The target is an ArnR1-like winged helix-turn-helix domain-containing protein from the TACK group.

Target sequence: MSVLMDAHLRILRRLERAGPEGVVASELIPDRVAREFVLKYLASKGLIVRRRKFRGERVFITTKGLVLLRDYGDGVT

Starting nanobody, numbered sequentially along the chain: EVQLVESGGGLVQAGGSLGLSCSASGLVSSLLFMGWYRQAPGKQREFVARIDITGTIFYADTVKGRFTISRDNAKNTVYLQMNSLKPEDTAVYYCSSAPAGAPPYWGQGTLVTVSS

Structure prediction before any mutation:
């Protein structure tokens, strides 16, 4: 079982708060190099979905992402 | 695909309470979120409350402490209990539900009027 870094969990929790609206990728992770590295990783784990349009990219949490946040027990009380 | 039907709207005096419900039917197994938005005349639709498939809940700051969202998974129904209502809560309330990364489904809306 892989251990997620704190940075990954913070991104997932922000996406959880945004819910069906998602978050613009550049607002989520401003640094372009870090953004691609992190989002590729999270997407490869099935934790996020990336949607691209001609003017930008929006990121959404998945079922697996929501369940993972629940398993960490760190979210809502 | 998915149909959402709201009920429970009406006229209530300030300080009163009102409960809304929303039943989902169709291909409901793909839905991650169910929730409520509202739109007052001349204003943009705003988020009110949401519950996800894990049971995690979010509220808009303007309704925290006064509104409670809950879900009956067996009936694919979400409820919004509204207490301590204010005239500012007057709006058409829309049920909304969404799968991951896809446009949400919307109900037809139910009018809530809070008189002073």
């Amino acid at each position: 079982m892989s251990v997620l870094m704190d940075a990954h969990l913070r991104i997932l929790r922000r996406l959880e708060r945004a819910g069906p609206e998602g978050v613009v990728a550049s607002e989520l992770i401003p640094d372009r190099v870090a953004r691609e590295f992190v989002l590729k990783y999270l997407a490869s784990k099935g934790l996020i979905v990336r949607r691209r349009k001609f003017r930008g990219e929006r990121v959404f949490i998945t079922t697996k992402g929501l369940v993972l946040l629940r398993d960490y027990g760190d979210g809502v009380t | 695909e998915v149909q959402l039907v709201e009920s429970g709207g009406g006229l209530v005096q300030a300080g009163g309470s009102l409960g809304l419900s929303c039943s989902a039917s169709g291909l409901v197994s793909s839905l991650l979120f169910m929730g409520w938005y509202r739109q007052a005349p001349g204003k943009q639709r705003e988020f009110v409350a949401r519950i996800d498939i894990t049971g995690t809940i979010f509220y808009a700051d303007t309704v925290k402490g006064r509104f409670t969202i809950s879900r009956d998974n067996a009936k694919n129904t979400v409820y919004l209990q509204m207490n301590s209502l204010k005239p500012e809560d007057t709006a058409v309330y829309y049920c909304s539900s969404a799968p991951a990364g896809a446009p949400p489904y919307w109900g037809q809306g139910t009018l809530v009027t809070v008189s002073s």

All structures and binding outcomes described here come from computation, and none has been measured.

The binder is altered by L32W+I53R, and its predicted grip on the target is greatly loosened. In the starting design, CDR1 Leu32 rests against target Thr62 and Leu66, and CDR2 Ile53 against target Thr63. The candidate has no reliable pose. Both replacements are bulkier and may crowd this patch, but their effects cannot be separated.

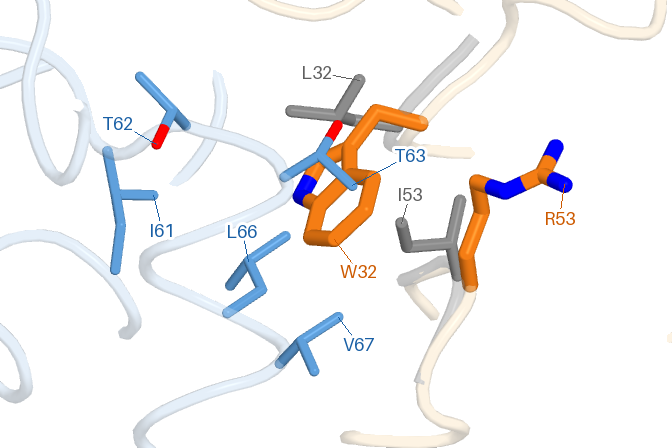
L32W+I53R is laid onto the earlier pose near target Thr62, Thr63 and Leu66, with old side chains gray, new ones orange and target residues blue. Only one of the repeated predictions is pictured each time, with dashes for its possible hydrogen bonds; some don't hold up in repeat predictions, and the text doesn't count them.

Relative to the working design, F58D strongly weakens the predicted association. CDR2 Phe58 lies against target Glu16 and Arg17, and no dependable complex emerges with aspartate. The substitution removes a broad ring and brings negative charge near target Glu16, either of which could be costly.

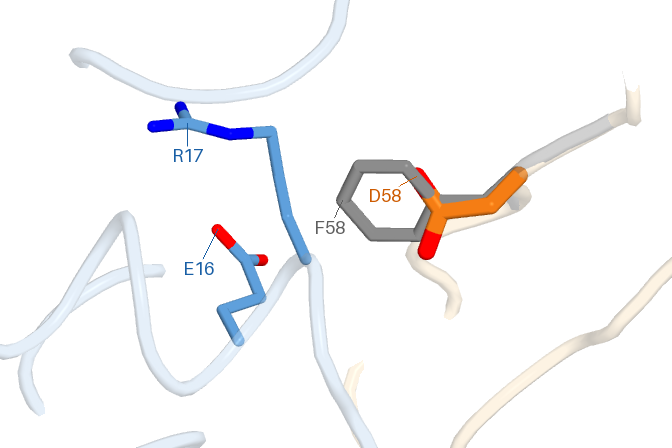
F58D is superimposed on the earlier pose beside target Glu16 and Arg17.

The effect of L32E+T54S on computed binding is a large reduction. Binder Leu32 covers target Thr62 and Leu66, while CDR2 Thr54 touches target Leu66 and Val67 and hydrogen-bonds to Arg70 through the backbone. The candidate cannot be placed reliably. Adding a charge and removing a methyl group plausibly both erode packing around target Leu66.

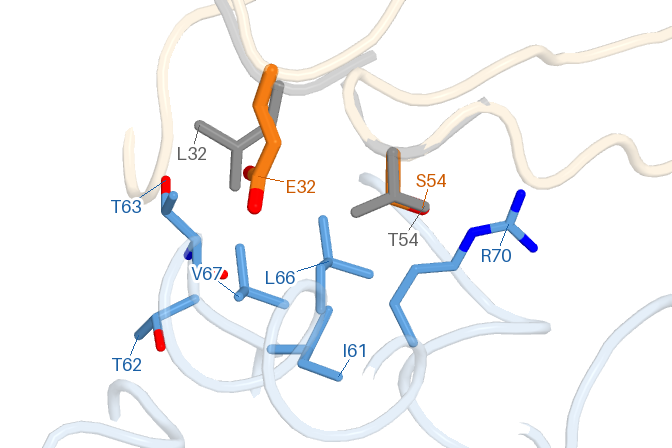
L32E+T54S is overlaid on the earlier pose near target Thr62, Leu66, Val67 and Arg70.

Modeled next is F33Y+G101A, which appears to enhance binding. CDR1 Tyr33 keeps the phenylalanine's contacts with target Gly19 and Pro20 but gives up Leu66. CDR3 Ala101 retains the glycine's backbone hydrogen bond to target Arg51 and adds packing against Val49, Arg51 and Phe60. The new methyl group suits this largely nonpolar strand surface, although neither substitution is isolated. Both enter the working design.

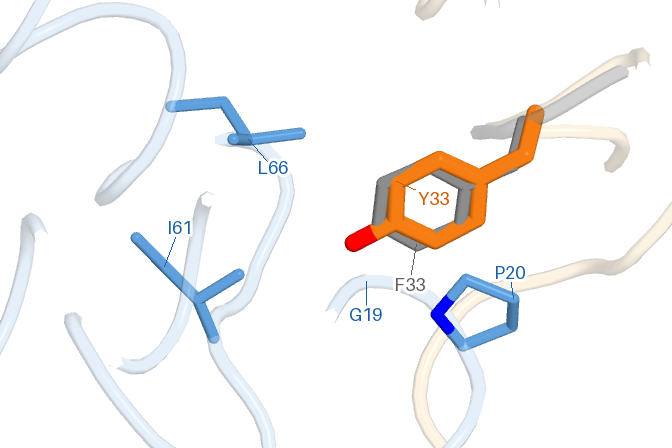
F33Y is shown with target Gly19, Pro20 and Leu66.

The D52Y candidate is classed as raising predicted affinity. CDR2 Asp52 touches target Leu66 but sits close to the like-charged Glu16. Tyrosine keeps the Leu66 contact, lies against Glu16 and hydrogen-bonds to its backbone. Relief of repulsion and better packing probably outweigh the losses elsewhere: binder Tyr33 leaves target Gly19, binder Arg50 loses its bond to the target Glu16 backbone, and binder Thr54 loses its bond to target Arg70. D52Y is carried forward.

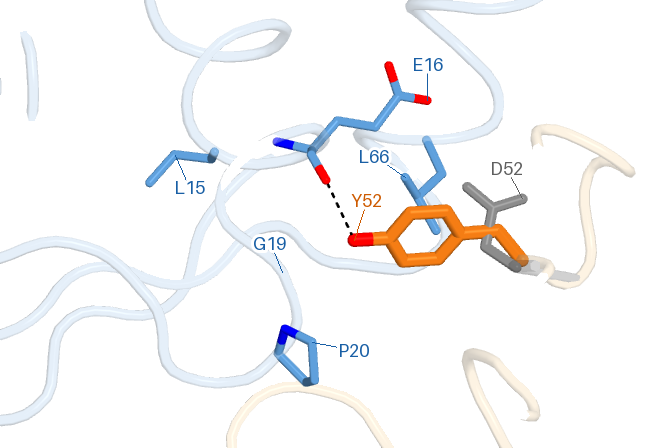
D52Y is shown among target Glu16, Gly19, Pro20 and Leu66.

The complex formed with F58P+A100M is likely much looser than that of the working design. Binder Phe58 covers target Glu16 and Arg17, whereas CDR3 Ala100 only grazes target Ile61 and Thr62. No trustworthy pose results. Proline removes the aromatic ring and constrains the backbone, which may suffice to explain the loss, so the role of methionine is unknown.

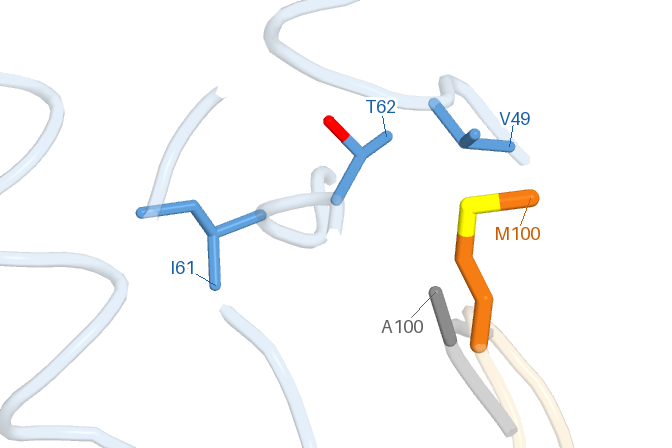
A100M is shown near target Val49, Ile61 and Thr62.

With I53R alone, the binder's predicted grip is loosened. Binder Arg53 touches target Thr63 just as isoleucine does, but binder Thr54 loses its packing against target Arg70. A long, charged side chain may disturb the neighboring loop position, though the contacts offer only a partial explanation.

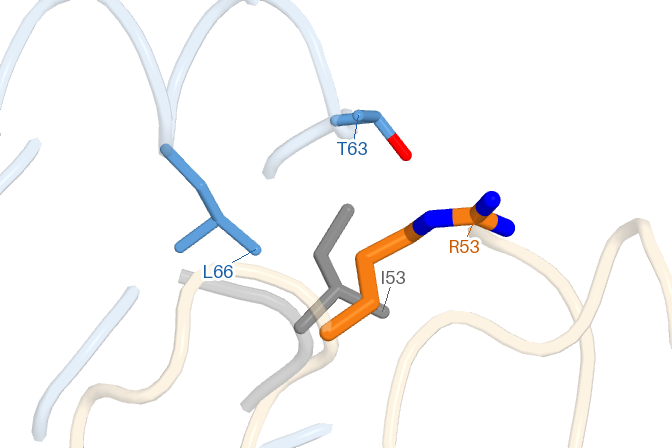
I53R is shown beside target Thr63 and Leu66.

Against the working design, T54L+A101V sharply weakens the modeled association. Binder Thr54 fits against target Leu66, Val67 and Arg70, and binder Ala101 now against target Val49 and Phe60. The candidate's placement is uncertain. Both substitutions add bulk where a small residue already makes contact, so either site may be overfilled.

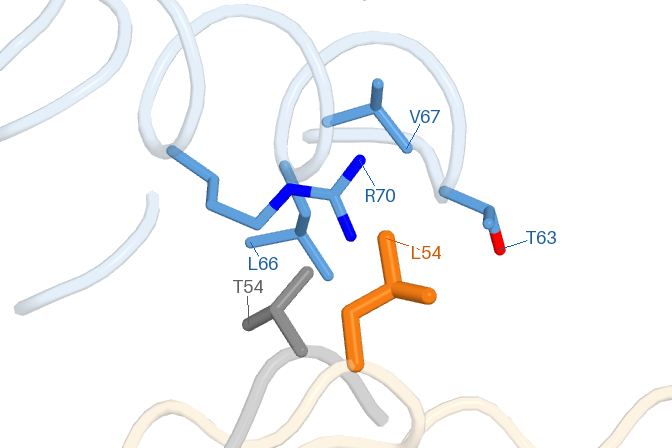
T54L is shown with target Leu66, Val67 and Arg70.

What Y33W+F58L does to predicted binding is reduce it greatly. Binder Tyr33 rests on target Pro20 and binder Phe58 on target Glu16 and Arg17, and the candidate yields no reliable complex. Tryptophan may be too large, but this is also another unfavorable candidate lacking a ring at binder position 58, which suggests that a flat aromatic face matters there.

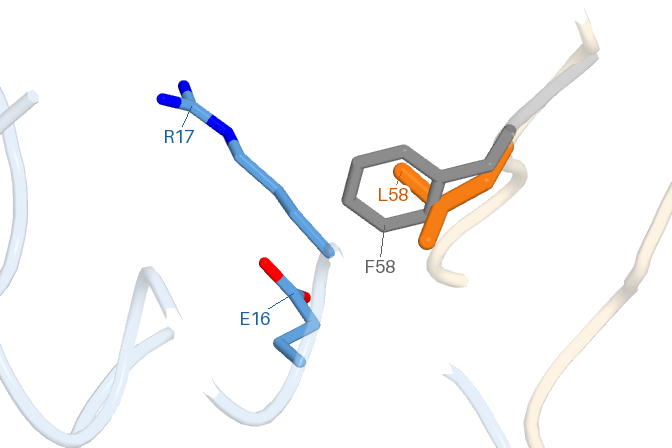
F58L is shown beside target Glu16 and Arg17.

When T56S is modeled, binding appears essentially unaffected. CDR2 Thr56 makes only marginal contact with target Glu16, whereas serine hydrogen-bonds to it, and binder Arg50 regains its bond to that residue's backbone. These bonds bring no clear benefit, perhaps because they merely replace bonds to water. The working design keeps threonine.

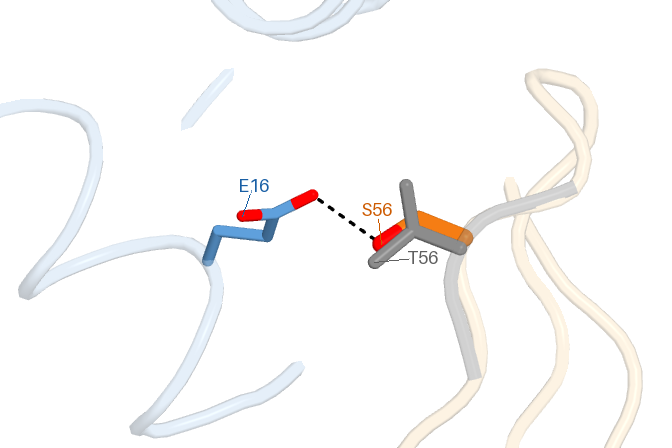
T56S is shown next to target Glu16.

Y52F is classed as strongly lowering predicted affinity. Binder Tyr52 packs against target Glu16 and Leu66 and hydrogen-bonds to the Glu16 backbone, while the phenylalanine candidate has no dependable pose. Only a hydroxyl is removed, suggesting that a ring at this position needs a polar group to engage the target backbone.

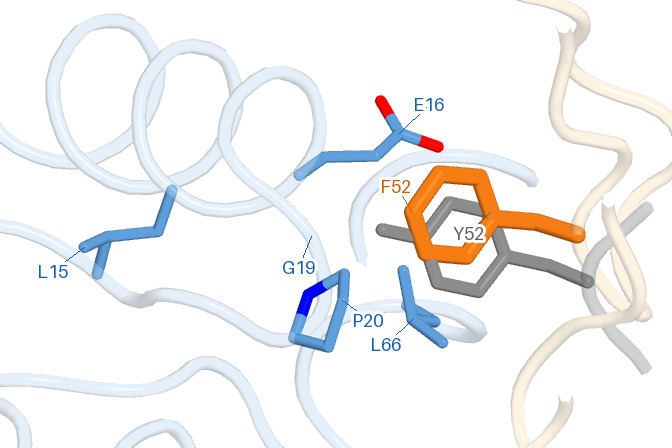
Y52F is shown among target Glu16, Gly19, Pro20 and Leu66.

The complex bearing Y52W+F58Y is likely tighter than that of the working design. Binder Trp52 preserves the hydrogen bond to the target Glu16 backbone, presumably through its indole NH, and extends its packing from Glu16 and Leu66 to Gly19, Pro20 and Ile61. Binder Tyr58 keeps a ring against target Glu16 and Arg17 and adds a hydrogen bond to Glu16. Binder Leu32 also gains contact with target Thr62, and binder Thr56 with target Glu16. Both new rings combine packing with a hydrogen-bond donor, though their shares of the gain are unresolved. Both are retained.

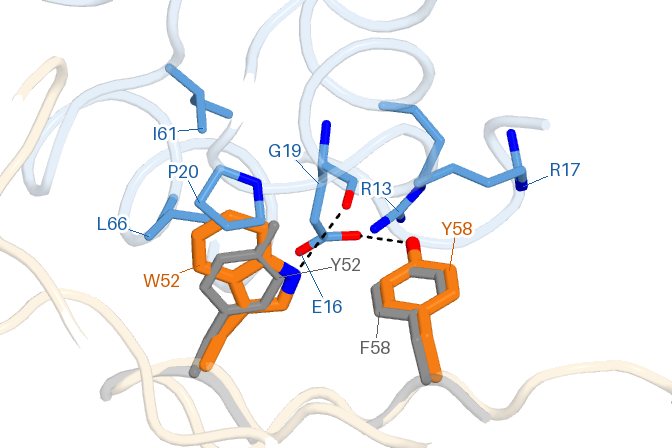
Y52W+F58Y is shown with target Glu16, Arg17, Gly19, Pro20, Ile61 and Leu66.

Altered by L32N+Y58F, the binder is predicted to hold the target less tightly. Asn32 trades the leucine's packing on target Thr62, Thr63 and Leu66 for a hydrogen bond to Thr63. Binder Phe58 still covers target Glu16 and Arg17 but lacks the bond to Glu16, and binder Trp52 loses target Ile61. The new polar contact apparently fails to offset these combined losses.

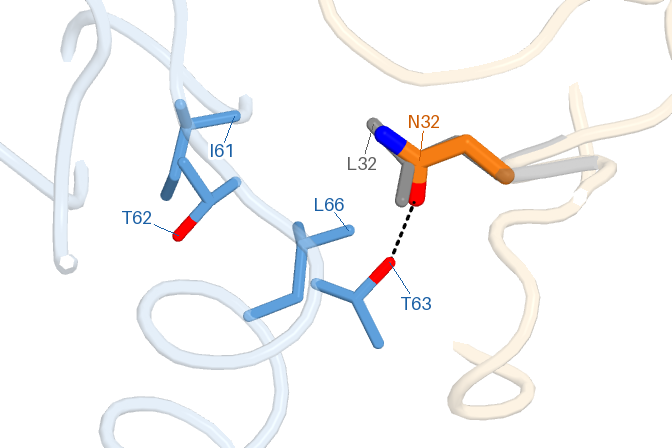
L32N is shown beside target Thr62, Thr63 and Leu66.

Relative to the working design, A101M greatly weakens the computed association. Binder Ala101 touches target Val49 and Phe60, whereas methionine touches Val49 and Arg51. Binder Leu32 also loses target Thr62, and binder Trp52 loses target Ile61. These wider losses suggest that the long side chain shifts the binder out of its close fit.

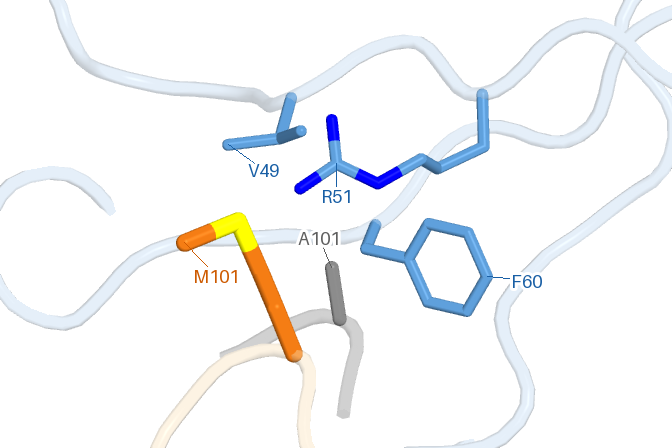
A101M is shown with target Val49, Arg51 and Phe60.

The L32I+A101Q candidate markedly reduces predicted binding. Binder Ile32 only brushes target Thr63, in place of the leucine's packing on Thr62, Thr63 and Leu66. Binder Gln101 keeps target Val49 but loses Phe60, and binder Trp52 again loses target Ile61. The resemblance to A101M points to excess size at position 101, although the different branching of isoleucine may contribute.

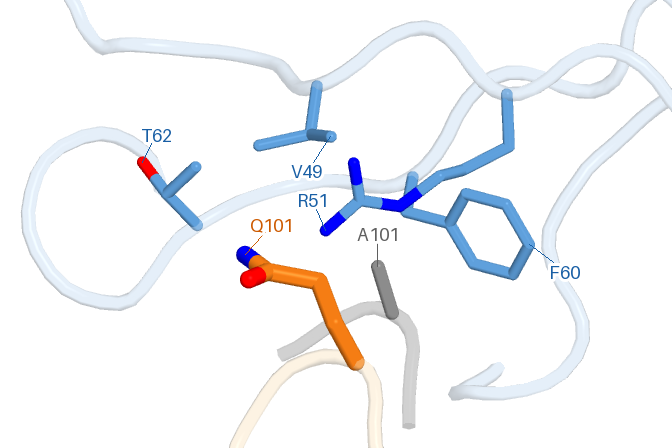
A101Q is shown near target Val49, Arg51 and Phe60.

In the model, R50Q+T56S appears to impair binding severely. CDR2 Arg50 hydrogen-bonds to the backbone of target Glu16 and Arg17 and lies against Pro20, while binder Thr56 touches target Glu16. No reliable pose remains. T56S was about neutral in an earlier working design, making R50Q the likelier cause: glutamine is shorter, uncharged and probably less able to engage the carbonyls at the end of the target helix.

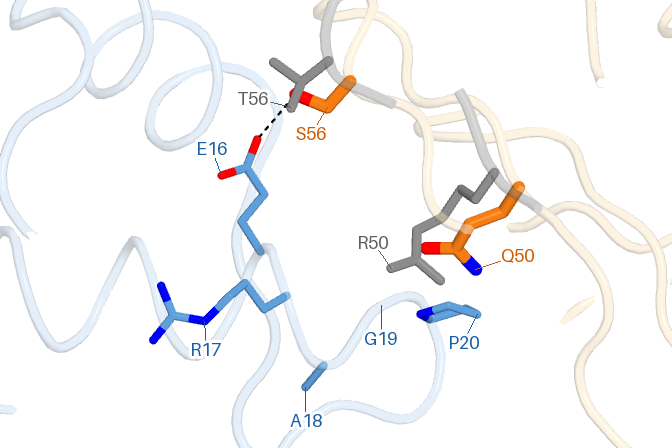
R50Q+T56S is shown near target Glu16, Arg17 and Pro20.

The best design overall carries F33Y+D52W+F58Y+G101A relative to the start. It has a confidently modeled interface and is predicted to bind far better than the starting nanobody.

Final sequence: EVQLVESGGGLVQAGGSLGLSCSASGLVSSLLYMGWYRQAPGKQREFVARIWITGTIYYADTVKGRFTISRDNAKNTVYLQMNSLKPEDTAVYYCSSAPAAAPPYWGQGTLVTVSS

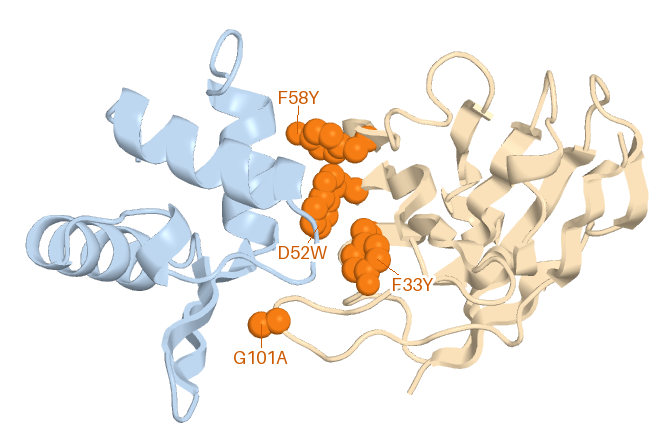
The final complex is shown with the target pale blue, the binder pale orange and the side chains that differ from the start as orange spheres.

The predictions favor an interface centered on CDR2, which engages target Glu16 and Arg17 and the following loop. Binder position 50 favors arginine, whose reach suits the target backbone. Position 52 favors a large aromatic hydrogen-bond donor, with tryptophan spanning target Glu16, Pro20, Ile61 and Leu66. Position 58 favors an aromatic ring, tyrosine in the best design. Around this core, binder Tyr33 covers target Pro20, and binder Leu32, Ile53 and Thr54 supply modestly sized, uncharged packing along the target surface from Thr62 to Arg70. Binder position 101 favors a small residue such as alanine against target Val49 and Phe60, while position 56 appears to accept threonine or serine.

The predictions disfavor acidic binder residues near target Glu16, a ring without a donor at position 52, arginine at 53 and long side chains at 101. Every candidate that replaces binder Leu32 also fares worse, although each carries a second substitution.